Tuning a nanobody against the helical face of FliT

A helical surface that mixes aromatic and aliphatic side chains with charged ones poses a chemical problem: a binder must cover the oily patches without stranding the charges beside them. The target here was the flagellar protein FliT from Cohnella candidum, and the binder was a nanobody. Every structure and every effect on binding described below is a computed prediction, not a measurement.

Target sequence: MIRSDVSVHDAFRRMIETSEAILELDLEEEEDAERLGALQARQVALRVHIERAWSSAYRNDPEIHALTEKAYESERQVNDRLKAARQMFSNHLSKIQVGSRMKNAYHHEYSQAEGYFFDRKK

Starting nanobody: EVKLVESGGGLVQPGGSLRLSCAASGSTFFTLFVGWYRQTPGKQRDLVADISIFGLTIYGDSVKGRFTISRDNTKNTVYLQMNSLKPEDTAVYYCYGLTAKEEKYWGQGTQVTVSS

Modelled complex:
Amino acid sequence: MIRSDVSVHDAFRRMIETSEAILELDLEEEEDAERLGALQARQVALRVHIERAWSSAYRNDPEIHALTEKAYESERQVNDRLKAARQMFSNHLSKIQVGSRMKNAYHHEYSQAEGYFFDRKK
Amino acid sequence: EVKLVESGGGLVQPGGSLRLSCAASGSTFFTLFVGWYRQTPGKQRDLVADISIFGLTIYGDSVKGRFTISRDNTKNTVYLQMNSLKPEDTAVYYCYGLTAKEEKYWGQGTQVTVSS
Repeated sequence: MIRSDVSVHDAFRRMIETSEAILELDLEEEEDAERLGALQARQVALRVHIERAWSSAYRNDPEIHALTEKAYESERQVNDRLKAARQMFSNHLSKIQVGSRMKNAYHHEYSQAEGYFFDRKK
Repeated sequence: EVKLVESGGGLVQPGGSLRLSCAASGSTFFTLFVGWYRQTPGKQRDLVADISIFGLTIYGDSVKGRFTISRDNTKNTVYLQMNSLKPEDTAVYYCYGLTAKEEKYWGQGTQVTVSS
């Protein structure tokens, strides 16, 4: 759980930092694949925190606009990386453990938050 | 160039439902926030509902629990499901979008009339 005194601005900054940490992982390493699960759980908690505190004041805040854009771009990069990693593991050997963790965390994040940005093409 | 086109307005009886759609053209465009304002004659436009690219929503107090906003980023379309409509909901409904560059876009408006 995210502490109740964390600002929406800081929660967005932490979401961006968490995405950057995910992008630095070596997903072929088992320890880093387990670290991925913890980082994804942090992103879910940060999204819940933002959602609970969200109001029109933040919607009209230019700093929140900038943070929203950066958070969105960072998550796109994470999504692309995880999609590529899933395909690579699927091709090389048993990927059930990694694929299940990535698939569950991936689907959980996206299915909890319909309308959240992730890379869906027309 | 971004263009917002509303559809789905019309005449409905009290207690009825309507679904508004707003499609954004200009395919490479993405909005951080998109939503609906409404205006009755002689009054300012009031926020009805707004949704961020992350799905964070804001509703006007008079519509909470009756209206639901959603967006489909793959179709650049926002939807407003309006249930339990009241005569007080009669207004011109405008789609509104805000881009990452702080650009503001308005649709032409669609009339919603709730009357017996």

Residues are numbered sequentially along each chain, without an antibody numbering scheme. In the starting model, the nanobody's CDR1 loop set F30 against target Y72, L32 against H65 and E69, and F33 against W54, R59 and H65. In CDR2, D50 formed a salt bridge with target R59, while I53, F54, L56 and I58 supplied nonpolar contacts. In CDR3, A100 touched target E69 and E102 hydrogen-bonded to H65.

A script chose the mutations, and each mutant was built from and compared with the running best. Mutated positions always belong to the nanobody.

Mutant 1. F54→I, in CDR2, was predicted to improve binding greatly. The phenylalanine had lain against target F12, M15, R47, T68, A71 and Y72. Isoleucine kept only the packing with F12 and Y72, but its backbone formed a hydrogen bond to R47. The smaller, branched side chain may have let the loop settle more comfortably, a reminder that touching more residues need not mean fitting better. This mutant became the running best.

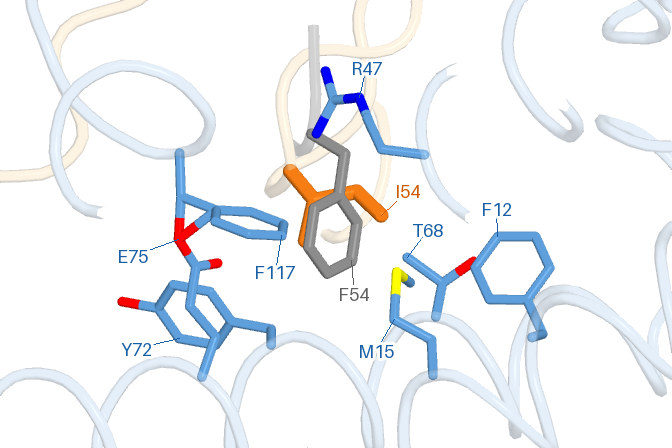
F54→I with the old side chain in gray, the new one in orange and target residues, including F12, R47 and Y72, in blue. Only one of the repeated predictions is pictured each time, with dashes for its possible hydrogen bonds; the text counts only contacts that most of the models share.

Mutant 2. With D50→E in CDR2, predicted binding was weaker. Glutamate preserved both the contact and the salt bridge with target R59, and nanobody I54 even gained a contact with target F117. The contacts therefore do not explain the loss, though the longer, more flexible acid may have paid more to hold the same pairing. D50 stayed.

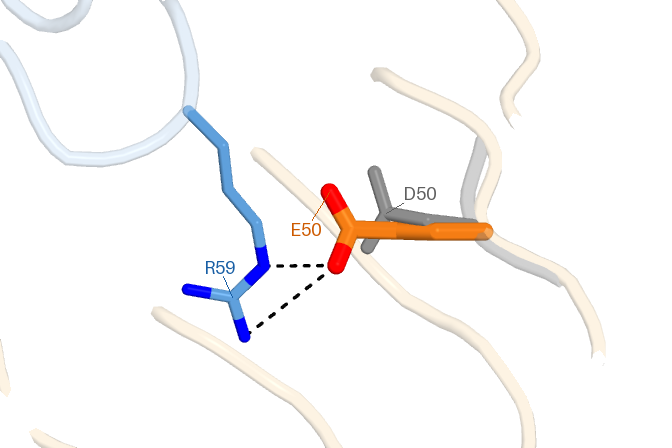
D50→E beside target R59.

Mutant 3. Combining F33→S in CDR1 with E102→N in CDR3 gave a design far inferior by the score. Where the ring had met target W54, R59 and H65, serine only grazed H65, and asparagine lost the glutamate's hydrogen bond and packing with that histidine. Nanobody L32 also let go of H65 and E69. New contacts from nanobody T31 and I53 to target E69, and from I54 to T68, apparently could not compensate. The blame could not be divided, and both mutations were dropped.

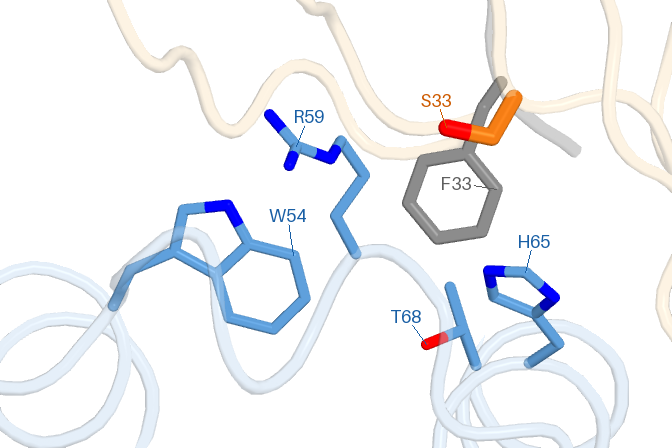
F33→S with target W54, R59, H65 and T68.

Mutant 4. L98→N, in CDR3, was predicted to impair binding. Leucine had rested against target H65, whereas asparagine formed a hydrogen bond to R59 instead. An exposed hydrogen bond largely replaces bonds to water, so it may have been worth less than the nonpolar contact given up. L98 was retained.

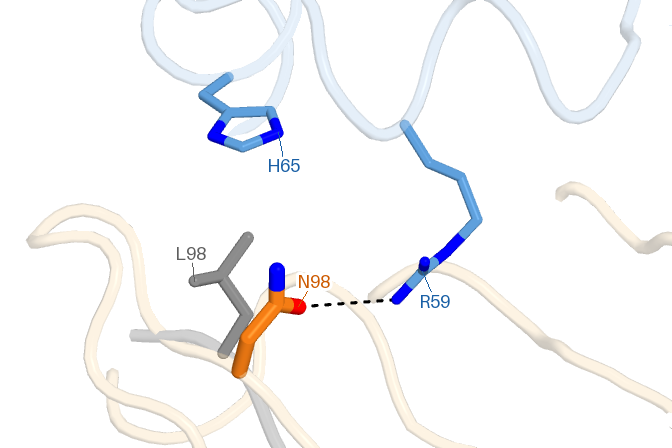
L98→N near target R59 and H65.

Mutant 5. L56→R in CDR2, together with L98→F in CDR3, made predicted binding much weaker. The leucines had contacted target I50, E51 and W54, and target H65, respectively. No reliable placement of the mutant emerged, so its new contacts were unknown. A charge on a largely nonpolar patch was a plausible cause, but the bulkier ring could also have contributed. Neither mutation was kept.

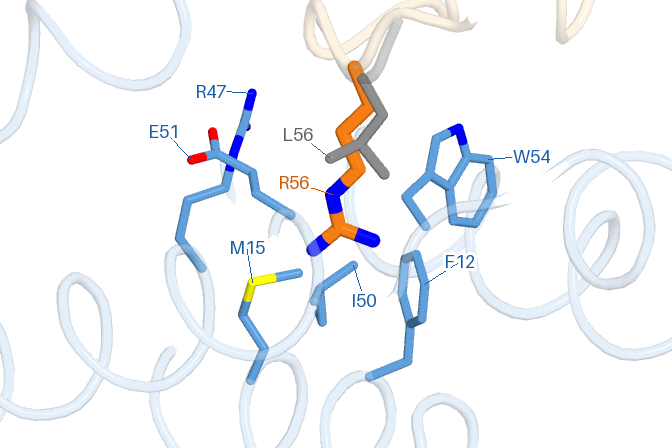
L56→R laid onto the earlier design's pose, near target I50, E51 and W54.

Mutant 6. The pair F33→Y and L98→N was inferior by the score. Tyrosine maintained the phenylalanine's contacts with target W54, R59 and H65, while asparagine only brushed H65. Nanobody I54 gained contacts with target T68 and F117, and the backbone of G55 hydrogen-bonded to R47. Since L98→N had been unfavorable alone, tyrosine may have been tolerated, but it provided no rescue. The running best stood.

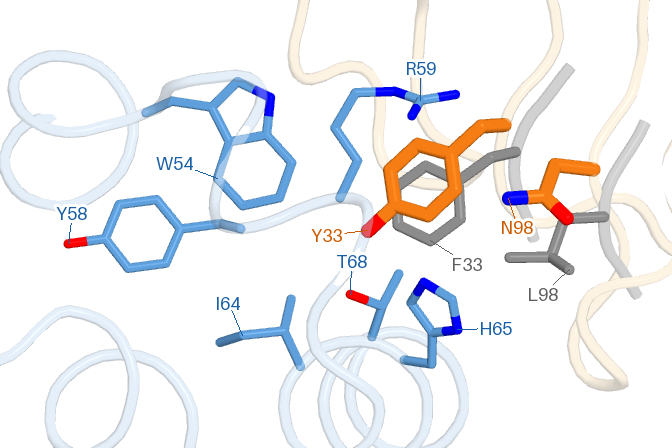
F33→Y and L98→N with target W54, R59 and H65.

Mutant 7. Predicted binding grew stronger with F29→P and F30→P in CDR1. Position 29 had no steady target contact before or after, and position 30 went from lying against target Y72 to scarcely reaching it. Contacts did not account for the gain. Proline restricts the backbone, so the pair may have held the loop in a useful shape, although neither was tested alone. Both joined I54 in the new running best.

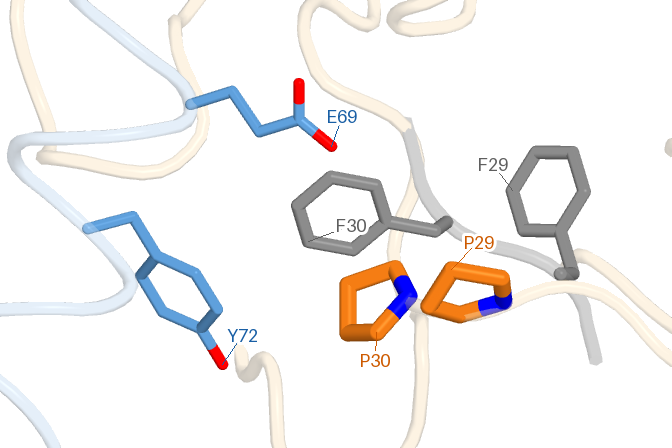
F29→P and F30→P near target E69 and Y72.

Mutant 8. F33→L with the reversion I54→F was predicted to impair binding severely. The nanobody adopted a different pose, in which position 33 left target W54, R59 and H65 for Y72. Position 54 exchanged its packing with F12 and Y72 and its backbone bond to R47 for packing with M15 and R47. The result agreed with the earlier preference for isoleucine, though losing the ring at 33 may also have mattered. Both mutations were discarded.

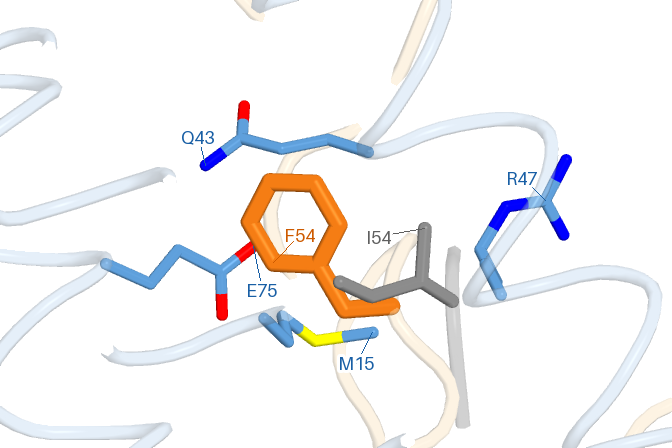
I54→F with the old binder laid onto the new pose, near target M15 and R47.

Mutant 9. L32→F in CDR1 plus D50→Q in CDR2 proved far inferior by the score. Leucine had fitted against target H65, T68 and E69, and aspartate had paired with R59. The mutant's position on the target was uncertain. Neutral glutamine cannot form a salt bridge, and phenylalanine may have crowded the helix, but these effects could not be separated. Neither mutation went forward.

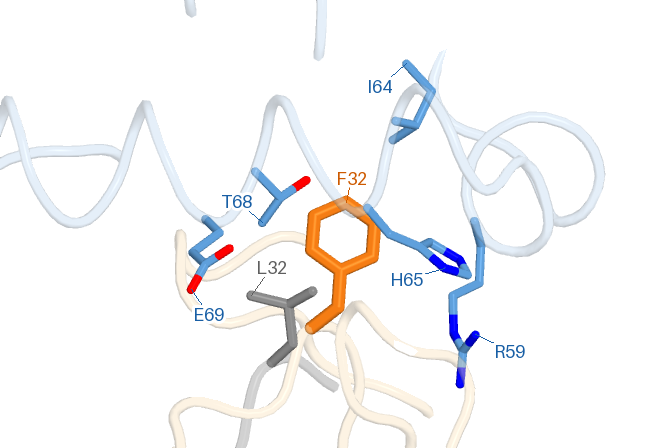
L32→F laid onto the earlier design's pose, beside target H65, T68 and E69.

Mutant 10. L56→K alone left predicted binding much weaker. In the running best, this leucine nestled among target F12, R47, I50, E51 and W54, and with lysine there was no dependable model of the complex. Nearby E51 might seem to invite a positive charge, but the surroundings were largely nonpolar and also included positive R47. Burying lysine there was probably costly, which could help explain mutant 5 as well. L56 stayed.

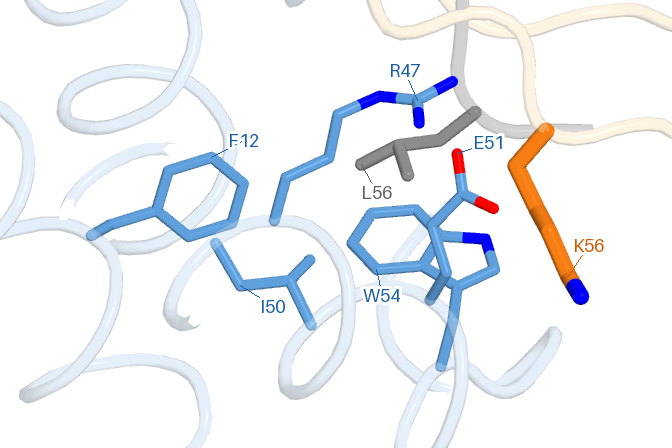
L56→K among target F12, R47, I50, E51 and W54.

Mutant 11. Two CDR2 mutations, I53→F and L56→W, were together predicted to impair binding greatly. I53 had contacted target Y72, and L56 the patch around I50 and W54. The mutant could not be placed with confidence. Both replacements were hydrophobic, so excess bulk or unsuitable shape at one or both positions was the likelier problem. The aliphatic residues remained.

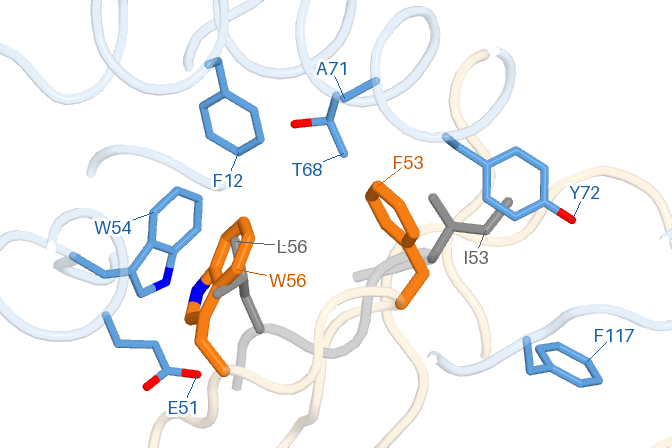
I53→F and L56→W with target F12, E51, W54 and Y72.

Mutant 12. Predicted binding was far weaker for F33→Y combined with I54→E, and the modelled complex was unreliable. The original residues had served the target's W54, R59 and H65 patch and its F12, R47 and Y72 patch, respectively. Tyrosine had preserved its contacts in mutant 6, so suspicion fell mainly on placing a carboxylate against the rings of F12 and Y72, although that mutation was not isolated. Both were dropped.

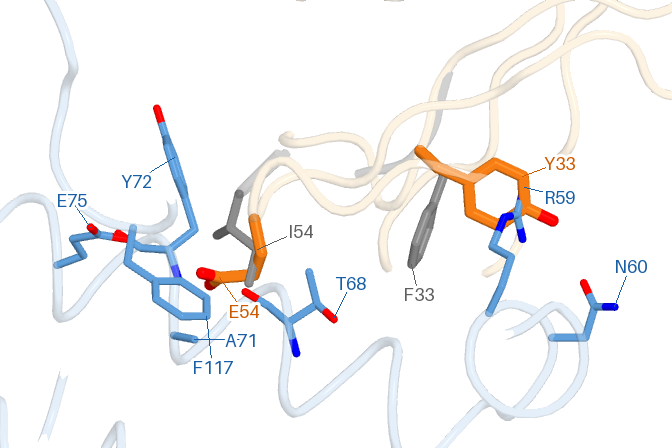
I54→E and F33→Y laid onto the earlier design's pose, near target R59, T68 and Y72.

Mutant 13. I53→P with I54→V was much inferior by the score. Both isoleucines had touched target Y72, with I54 also meeting F12 and bonding through its backbone to R47. No trustworthy pose was found for the mutant. Proline may have distorted CDR2, and the shorter valine may have underfilled its site. The running best was unchanged.

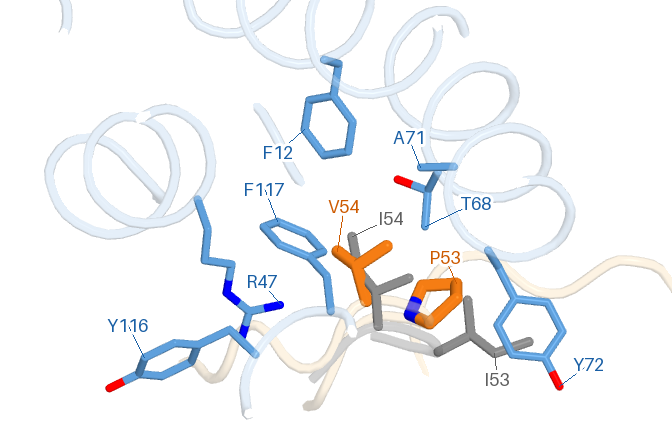
I53→P and I54→V laid onto the earlier design's pose, with target F12, R47 and Y72.

Mutant 14. I53→H in CDR2 and Y96→Q at the base of CDR3 were predicted to impair binding sharply. Histidine still lay against target Y72, and glutamine turned the tyrosine's faint contact with R59 into a hydrogen bond. These contacts did not explain so large a loss. Both mutations reduced nonpolar character, which may have cost more than the new bond returned. Neither was adopted.

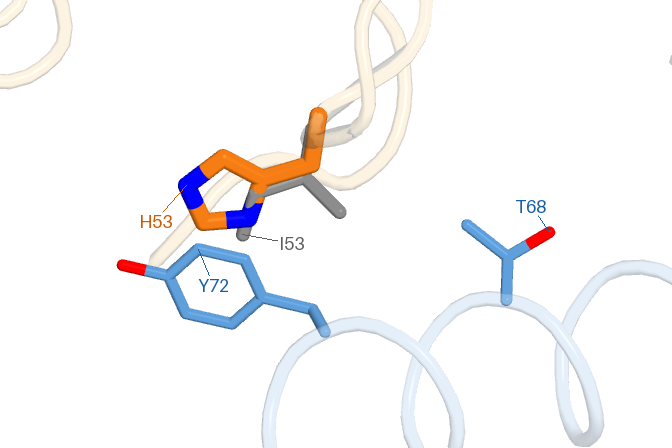
I53→H beside target T68 and Y72.

Mutant 15. With F33→K in CDR1 and A100→N in CDR3, predicted binding became far weaker. F33 had spanned target W54, R59 and H65, and A100 had touched E69, but the mutant had no credible pose. Lysine removed the ring and could have brought a positive charge close to R59, while asparagine may have needed more room than alanine. Both were set aside.

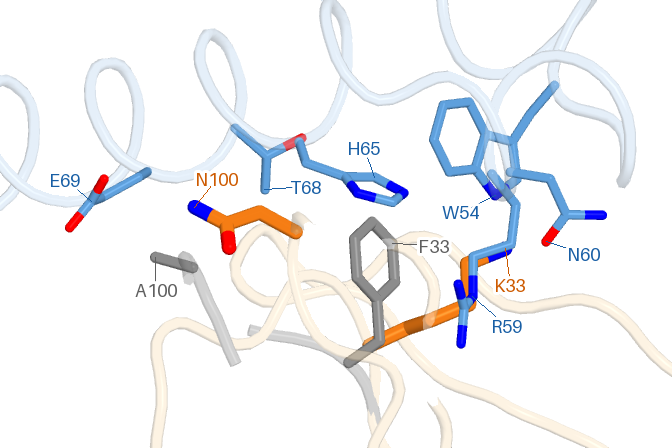
F33→K and A100→N laid onto the earlier design's pose, near target W54, R59, H65 and E69.

Mutant 16. I53→P alone was inferior by the score. Proline kept the contact with target Y72 and added T68, which nanobody F33 also reached as the pose shifted. The extra contacts may have come at the price of a poorer overall fit. The loss was milder than in mutant 13, suggesting that valine at 54 had added to the damage there. I53 was retained.

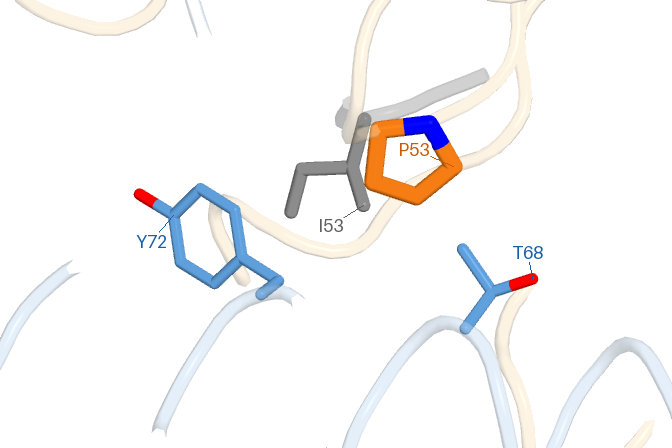
I53→P with target T68 and Y72.

The overall best was mutant 7, which carried F29→P, F30→P and F54→I. It was far superior to the starting nanobody by the score, and its interface was predicted with confidence.

Final nanobody: EVKLVESGGGLVQPGGSLRLSCAASGSTPPTLFVGWYRQTPGKQRDLVADISIIGLTIYGDSVKGRFTISRDNTKNTVYLQMNSLKPEDTAVYYCYGLTAKEEKYWGQGTQVTVSS

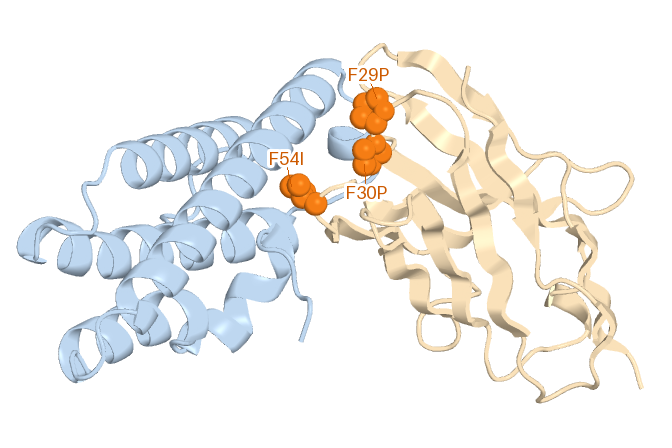
The whole final complex, with the target in pale blue, the nanobody in pale orange and the side chains that differ from the start as orange spheres.

For this target, the predictions favored medium-sized aliphatic side chains in CDR2: I53 against target Y72, I54 against F12 and Y72 with a backbone bond to R47, and L56 in the patch around I50 and W54. Nanobody I58, never varied, extended that surface to target W54, S55 and R59. An aromatic ring at nanobody position 33 appeared to suit target W54, R59 and H65, and the short acid D50 was preferred to glutamate as the partner of R59. Nanobody L32, A100 and E102 covered the helix bearing H65 and E69, though none was tested alone. Leucine was favored over asparagine at 98, and prolines at 29 and 30 helped as a pair with little direct contact.

The predictions argued against a positive charge at nanobody position 56, phenylalanine at 54 and proline at 53. Less certainly, because other mutations came with them, they disfavored a charge at 54, bulky rings at 53 and 56, and loss of the ring at 33. Throughout, they favored a well-fitted nonpolar surface over simply adding contacts or hydrogen bonds.